The binder covers a mostly helical patch on a bacterial nucleotide kinase, where exposed hydrophobic side chains lie among charged residues and short stretches of loop. It is a miniprotein of 78 residues that meets this surface with its beta strands and the loops between them. Nothing here comes from a binding experiment: structures and outcomes alike are predictions.

Target sequence: MKNLVVIGGPKGVGKSAVCRELLSRIDKAVWLDGDWCWLMHPWQVTNETQAMVERNIIVLLRNYLACSAYETIIFDWVLHSELIVRTILSGLQDLECRLTRVSLVCTPEELRARLIADARPPSALDEGVLRLPLYQALDAPCLDTTGLTVSQVVDRVQEMIRTGSKHS

Starting binder sequence: RILERISFEIPSDDIDLEDLAKDVIEIAEKNGFKLLLSDDYYVLLFQDPDDPNLFLVVDLKPKDDGIIQIEIALFRRD

Structure prediction before any mutation:
Amino acid sequence: MKNLVVIGGPKGVGKSAVCRELLSRIDKAVWLDGDWCWLMHPWQVTNETQAMVERNIIVLLRNYLACSAYETIIFDWVLHSELIVRTILSGLQDLECRLTRVSLVCTPEELRARLIADARPPSALDEGVLRLPLYQALDAPCLDTTGLTVSQVVDRVQEMIRTGSKHS
Amino acid sequence: RILERISFEIPSDDIDLEDLAKDVIEIAEKNGFKLLLSDDYYVLLFQDPDDPNLFLVVDLKPKDDGIIQIEIALFRRD
């Protein structure tokens, strides 16, 4: 049975660094970042493009889950809405896998500091910090990354994978 | 921690999501909540100005089959 690892969290929290490290530690793993499906010009957010991006994410995850070369599929995205997560997971519901969901969070002060260190524009600072409470309304546990290294966060995520729920 | 959650669907019947969001904001503000965030996914986040750890989120998601999926959650920040 394959593992599907879904990692949410606001921009700047360190999802990419965690996913990159996690990928390097797990044999037969593949990683999809939902933002890779938004590499387009011009960047346009409409009901149609959002639906297209969601379908493309589902298609990629289905292809990874079907490929015998991989046993662990890592998917990360902002995932600040339970309805968005349910849409993606419902597109996979006919596939057997063990699901692990986690949202990476930190204090507003830590997130602001991380966004500044990444030279993000001021608008990204406010949006990221304002979105933090949303993760407490999701059906996924939050992992507080405040004061933790990437390696420590990955250790915690790997422990959660060992106790993940079946997708039926 | 989630205090209450309600999920339901309505027919989309030419409903403008922006107009629906405006109605939701009006109702939430009548009930003493202040809008903090509205985004392109129609995730509407509100906070009680008298209790800064109390939040309301309303998600509006159009579906291909002529419905709008709606989820409302009242929750506390830990």

On one side of the patch, the target's Pro133, Leu134 and Ala137 offer a nonpolar surface next to Arg131. On the other are its His80, Ser81 and a helix carrying Glu82, Leu83, Ile84 and Arg86. Each step edits the baseline, meaning the best binder so far, and is compared with it.

The first step makes two edits in strand 4, Val57Lys and Asp59Glu. The valine rests on the target's Leu134, while the aspartate hydrogen-bonds to Ser81 and touches Leu83. The pair is favored by the calculation and becomes the baseline. Lys57 lies along the target's Leu134 and Ala137, and Glu59 keeps the Ser81 bond while adding hydrogen bonds to the backbone of Glu82 and Leu83. Glutamate's extra methylene probably lets it reach the start of that helix, where free backbone NH groups suit a carboxylate, but neither edit can be credited alone.

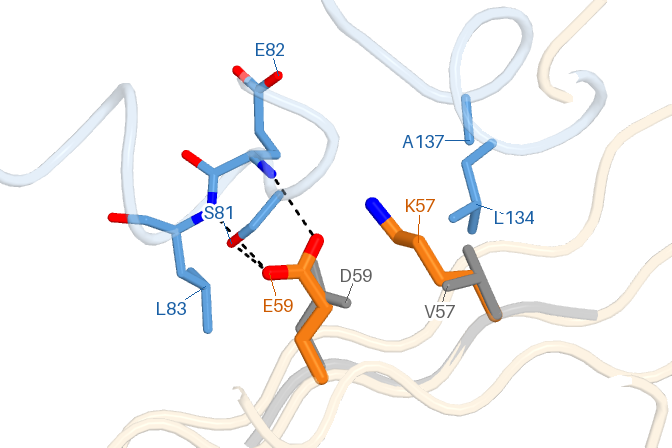
Val57Lys and Asp59Glu, with old side chains in gray, new ones in orange, and the target's Ser81, Glu82, Leu83, Leu134 and Ala137 in blue. Each close-up shows one of several predicted models, with close polar atoms joined by dashes; the text goes by what most predictions agree on, which may be fewer bonds.

Tyr41Phe removes the hydroxyl from a loop residue that sits against the target's Gln50, His80 and Ile84. Predicted affinity is about the same, and the baseline stays. The ring trades His80 for the target's Trp38, Trp43 and Val45, while the binder's Asp40 loses a backbone hydrogen bond to Gln50. The gains and losses may simply cancel.

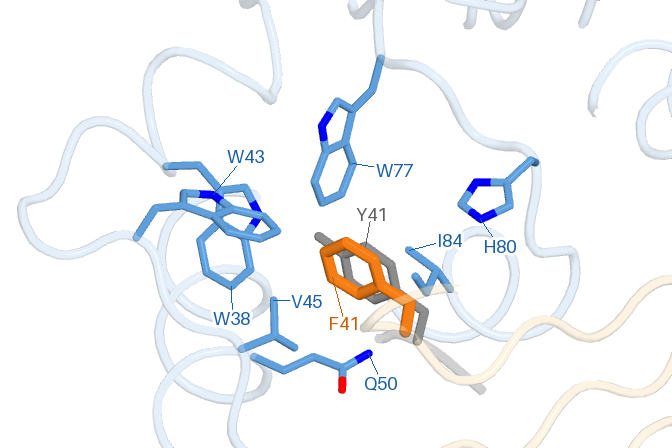
Tyr41Phe among the target's Trp38, Trp43, Val45, Gln50, His80 and Ile84.

In strand 3, Leu45Val shortens a side chain that spans the target's Pro133 and Leu134. The variant scores below the baseline and is dropped. Valine reaches only Leu134, and the binder's Arg5, Leu37 and Asp39 also lose contacts. Hydrophobic character alone seems insufficient here without the reach of leucine.

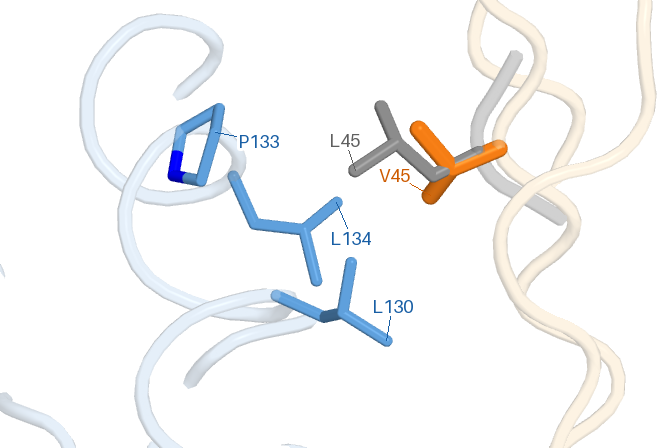
Leu45Val beside the target's Leu130, Pro133 and Leu134.

The next step, Glu59Arg, reverses the charge of the residue bonded to the target's Ser81 and to the backbone of Glu82 and Leu83. Predicted affinity decreases sharply, so glutamate stays. The binder can no longer be placed reliably, which leaves no new contacts to inspect. A plausible cause is that arginine, bulky and a hydrogen-bond donor, cannot stand in for an acceptor facing backbone NH groups.

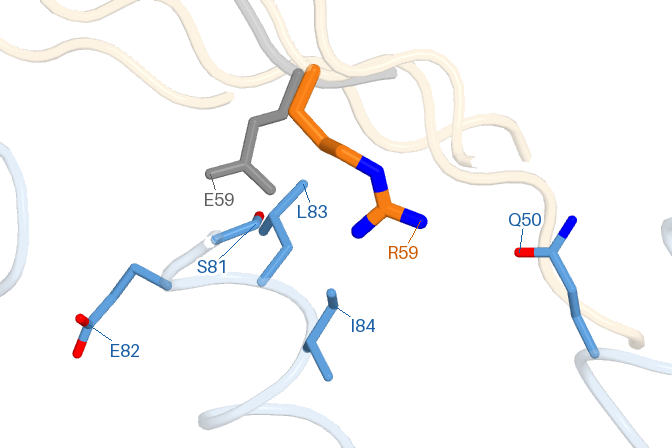
Glu59Arg with the target's Gln50, Ser81, Glu82, Leu83 and Ile84.

Gln69Glu puts a negative charge on a strand 5 residue that leans on the target's Leu83. It scores level with the baseline and is not kept. The glutamate retains that contact and forms a salt bridge with the target's Arg86. Surface salt bridges often repay little more than the cost of displacing water, which may be the case here.

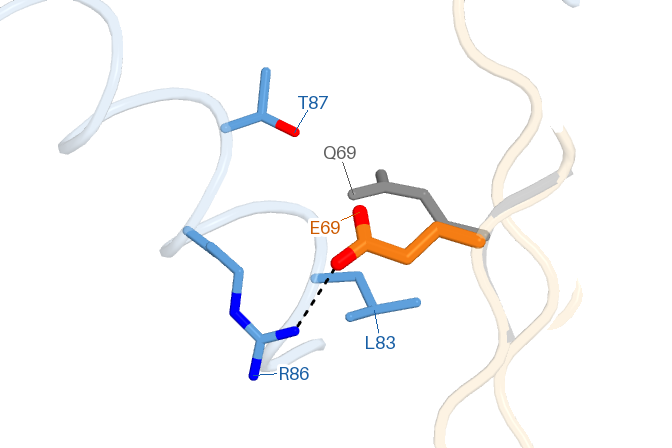
Gln69Glu near the target's Leu83, Arg86 and Thr87.

Asp39Asn and Phe55Asn come together. In strand 2, the aspartate hydrogen-bonds to the target's His80 and pairs with Arg131; in strand 4, the phenylalanine covers Pro133. The combination is disfavored by the calculation and set aside. Asn39 holds on to His80 but loses the salt bridge, and Asn55 only grazes the proline. Either the missing charge or the missing ring could be responsible, or both.

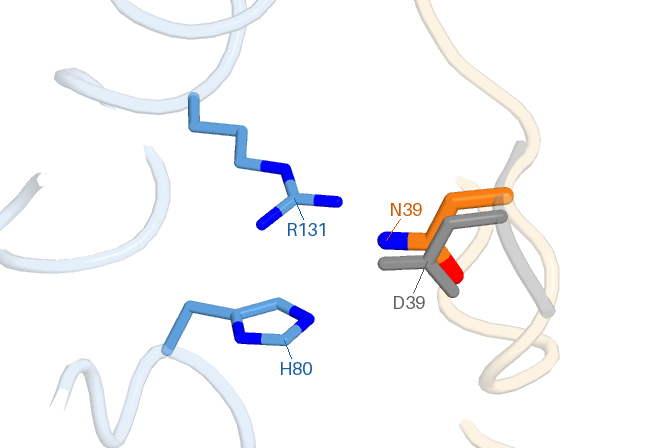
Asp39Asn with the target's His80 and Arg131.

Glu71Tyr replaces a strand 5 residue that touches the target's Glu82 and Leu83 and forms a salt bridge with Arg86. Predicted affinity increases, and the edit joins Lys57 and Glu59 in the baseline. Tyrosine gives up the salt bridge but lies against the same residues and hydrogen-bonds to the backbone of the target's Ala137. Nearby, the binder's Lys57 gains bonds to the backbone of His80 and Leu134. The ring probably helps by bridging the two sides of the patch, and removing a negative charge beside Glu82 may also contribute.

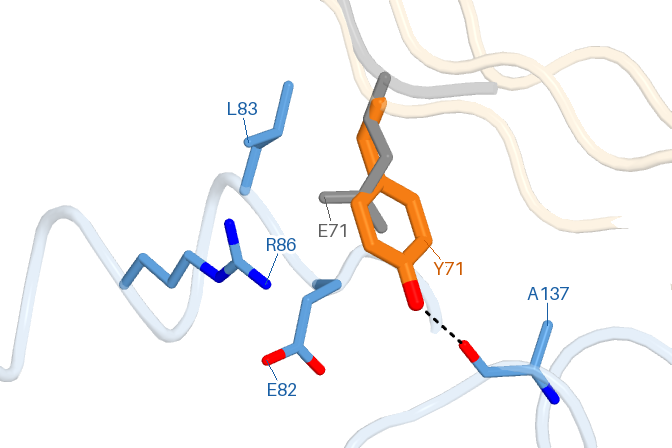
Glu71Tyr among the target's Glu82, Leu83, Arg86 and Ala137.

Tyr41Phe is now paired with Phe75Tyr. The loop tyrosine contacts the target's Gln50, His80 and Ile84, and the strand 5 phenylalanine lies over Pro133, Gln136 and Ala137. The calculation shows no clear preference, so neither edit is adopted. Phe41 adds contacts with the target's Trp38 and Val45, and Tyr75 bonds to the backbone of Pro133. At both positions, the ring seems to serve equally well with or without a hydroxyl.

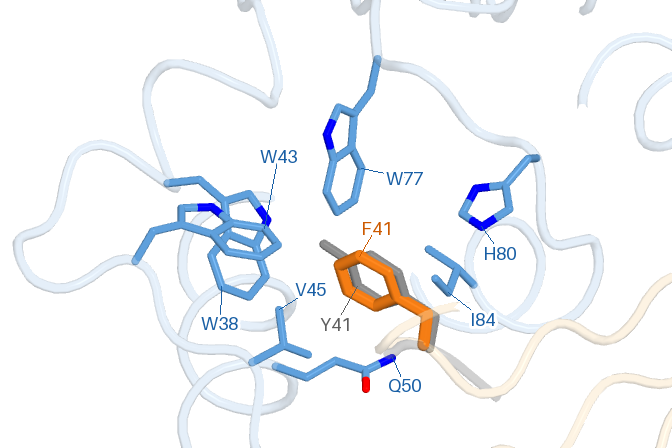
Tyr41Phe with the target's Trp38, Val45, Gln50, His80 and Ile84.

Gln69Ser trims the strand 5 side chain next to the target's Leu83. Predicted affinity holds steady, and glutamine remains. Serine still touches the leucine, suggesting that the outer part of glutamine contributes little.

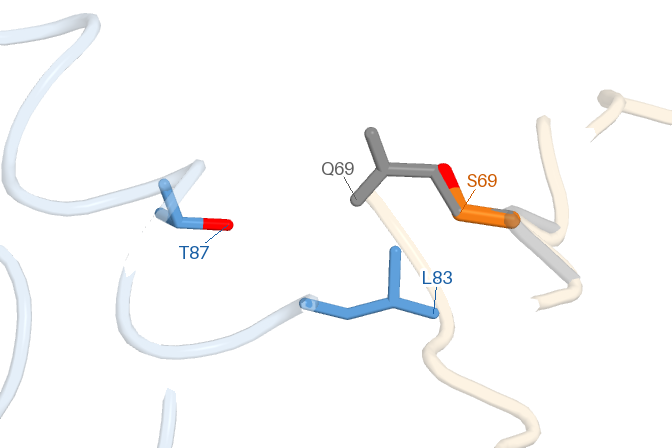
Gln69Ser beside the target's Leu83 and Thr87.

Another step combines Tyr41Phe with Asp64Glu. The tyrosine sits on the target's Gln50, His80 and Ile84, while the aspartate, also in a loop, only brushes Ala51 and Arg55. The pair scores about the same as the baseline, which stands. Phe41 again picks up the target's Trp38 and Val45, and Glu64 reaches Ala51 and forms a salt bridge with Arg55. Holding a flexible side chain at the rim may cost as much as the new pairing returns.

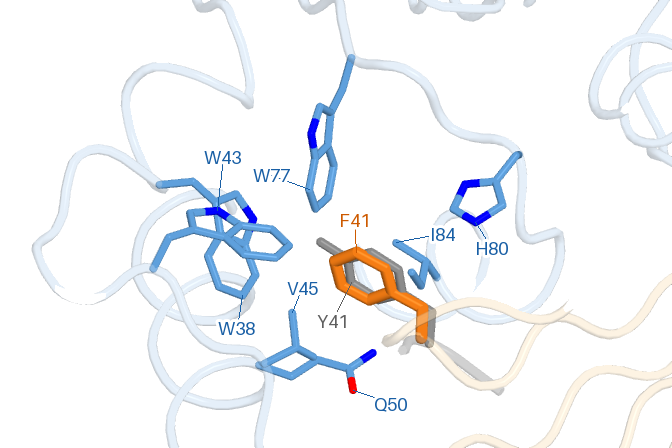
Tyr41Phe and the surrounding target residues, including Trp38, Val45, His80 and Ile84.

Ile2Val and Gln69Ser shrink two side chains, one in strand 1 touching the target's Ala137 and the other touching Leu83. Predicted affinity is essentially unchanged, and neither is carried forward. Both smaller residues keep their partners, so the atoms removed appear dispensable.

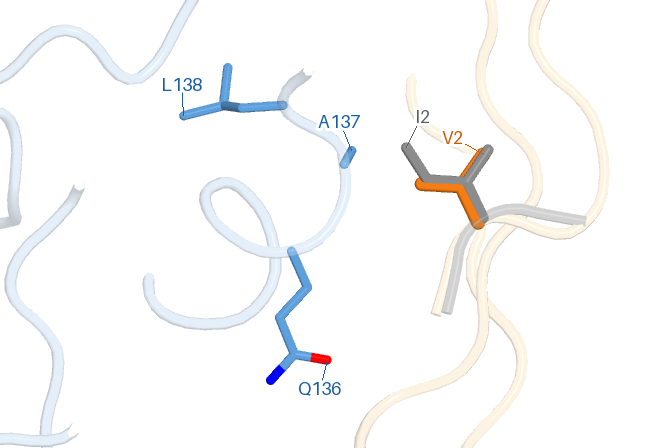
Ile2Val near the target's Gln136, Ala137 and Leu138.

Leu36Ile is tried with Glu59Arg. The strand 2 leucine hardly reaches the target's Leu130, whereas the glutamate bonds to Ser81 and the backbone of Glu82 and Leu83. This variant scores far below the baseline and is discarded. No dependable model of the complex emerges. Arginine at 59 did the same alone and is the likely cause, leaving the effect of Leu36Ile unknown.

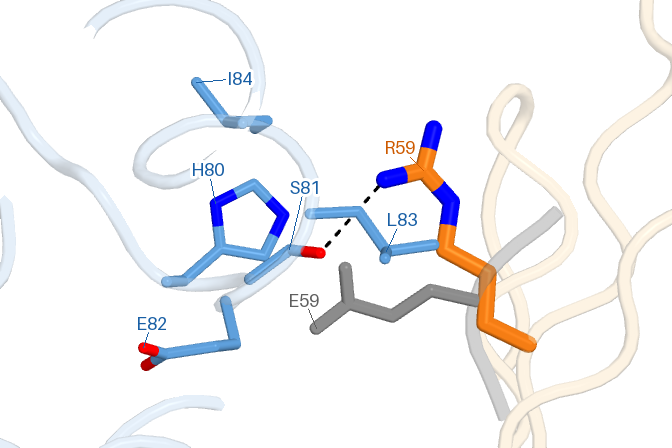
Glu59Arg with the target's His80, Ser81, Glu82, Leu83 and Ile84.

Leu37Phe and Arg77Ile change a strand 2 leucine resting on the target's Leu130 and Arg131 and a loop arginine that skims Pro133 and Gln136. The calculation rates the pair on a par with the baseline, which is retained. Phe37 extends to the target's Leu134, and Ile77 settles against Pro133 and Gln136. The contacts do not explain why this extra packing brings no gain.

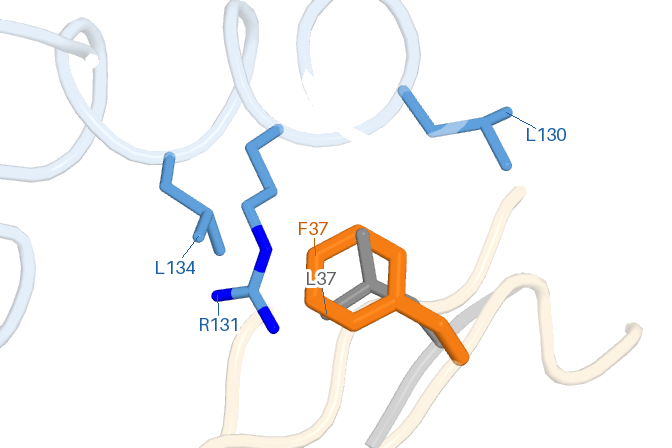
Leu37Phe beside the target's Leu130, Arg131 and Leu134.

Arg77Ile is then made alone, again replacing the arginine at the fringe of the target's Pro133 and Gln136. Predicted affinity stays about where it was, and arginine is kept. Isoleucine makes closer contact with both residues, but this position near the binder's C terminus may be too exposed for that to matter.

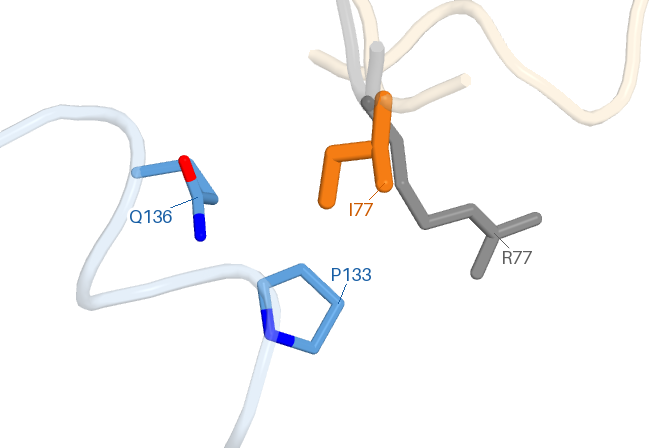
Arg77Ile with the target's Pro133 and Gln136.

Leu17Gln and Lys57Tyr follow. The leucine, in helix 1, has only a glancing contact with the target's Asn47; the lysine lies along Leu134 and Ala137 and bonds to the backbone of His80 and Leu134. The pair is strongly disfavored by the calculation and is not kept. Gln17 finds no stable partner on the target, and Tyr57 keeps the packing and the His80 bond but loses the bond to Leu134. The binder's Asp40 also loses contact with the target's Val45, as Tyr41 does with Gln50 and His80. A rigid ring may crowd the middle of the interface, or a polar residue at 17 may unsettle the binder's own fold; this step cannot separate the two.

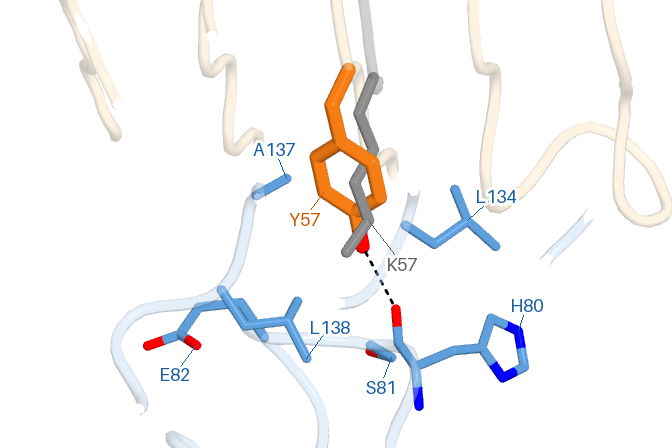
Lys57Tyr among the target's His80, Ser81, Glu82, Leu134, Ala137 and Leu138.

Lys61Met and Pro62Leu alter neighbors in strand 4. The lysine forms a salt bridge with the target's Glu54 and lies against Leu83 and Ile84, and the proline touches Asn47. The variant scores much like the baseline and does not replace it. Methionine preserves the nonpolar contacts without the salt bridge, while leucine makes no lasting contact. This suggests that neither the Glu54 pairing nor the Asn47 contact is essential.

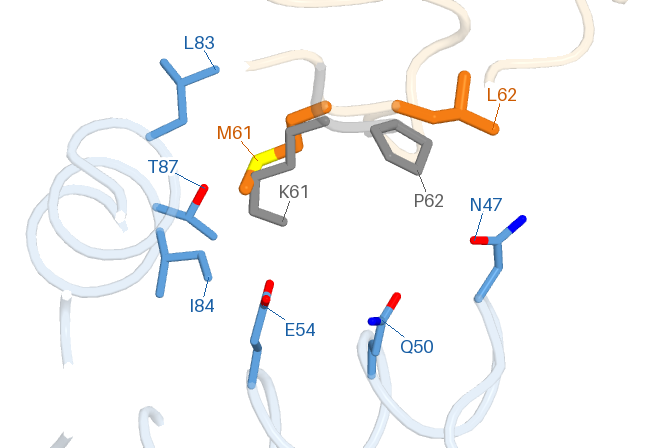
Lys61Met and Pro62Leu with the target's Asn47, Gln50, Glu54, Leu83, Ile84 and Thr87.

Phe75Tyr, on its own, adds a hydroxyl to the ring covering the target's Pro133, Gln136 and Ala137. The calculation is indifferent, and phenylalanine stays. Tyrosine keeps those contacts and bonds to the backbone of Pro133, perhaps merely replacing a bond that water would otherwise supply.

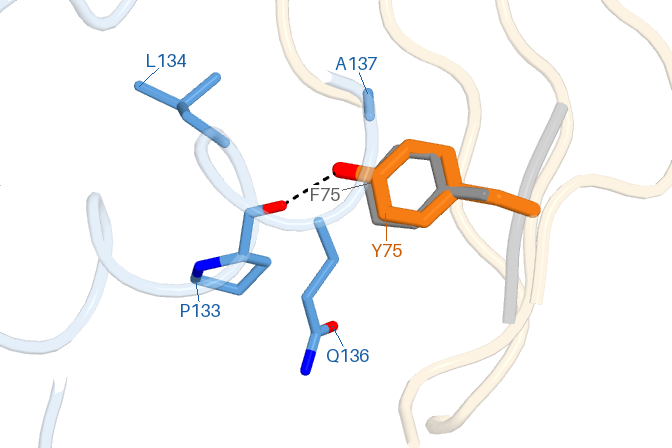
Phe75Tyr beside the target's Pro133, Leu134, Gln136 and Ala137.

Ile2Val by itself takes a carbon from the strand 1 residue touching the target's Ala137. Predicted affinity shows no clear change, and the baseline stands. Valine still meets the alanine, which is probably all this position needs to do.

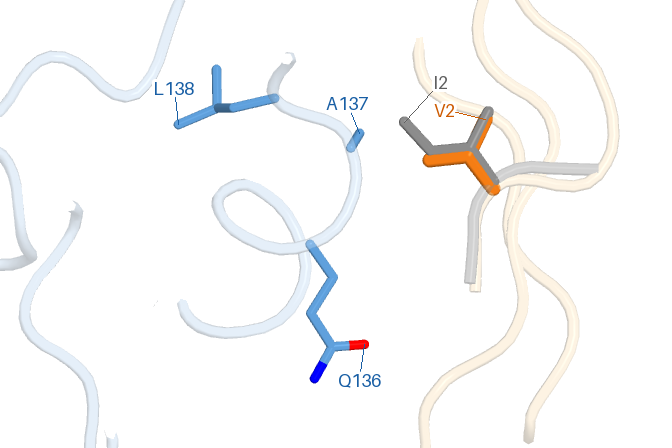
Ile2Val with the target's Gln136, Ala137 and Leu138.

The best design overall carries Val57Lys, Asp59Glu and Glu71Tyr. It scores far above the starting binder, and its interface is predicted with confidence.

Final binder sequence: RILERISFEIPSDDIDLEDLAKDVIEIAEKNGFKLLLSDDYYVLLFQDPDDPNLFLKVELKPKDDGIIQIYIALFRRD

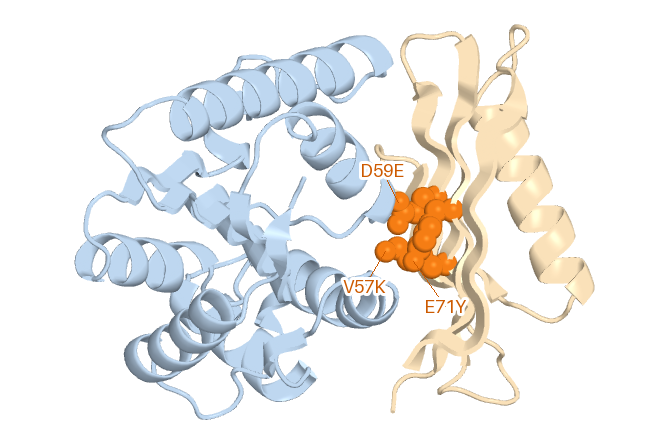
The whole final complex, with the target in pale blue, the binder in pale orange and the side chains that differ from the start as orange spheres.

Against this target, the predictions favor a binder whose central side chains both lie against the surface and hydrogen-bond to exposed backbone. That means glutamate at 59 for the target's Ser81, Glu82 and Leu83, together with a slender lysine at 57 for His80 and Leu134, and tyrosine at 71 to span from Leu83 to Ala137. Around this center, they favor the reach of leucine at 45 over the target's Pro133 and Leu134. They also favor keeping aspartate at 39 by the target's Arg131 and phenylalanine at 55 on Pro133, though these two were only tested together.

The calculation accepts either phenylalanine or tyrosine at binder positions 41 and 75, and is indifferent to the edits tried at 2, 37, 61, 62, 64, 69 and 77, even those that add salt bridges or packing. What it counts against is arginine at 59 above all, along with the pairing of tyrosine at 57 and glutamine at 17, and, less severely, valine at 45 or asparagines at both 39 and 55.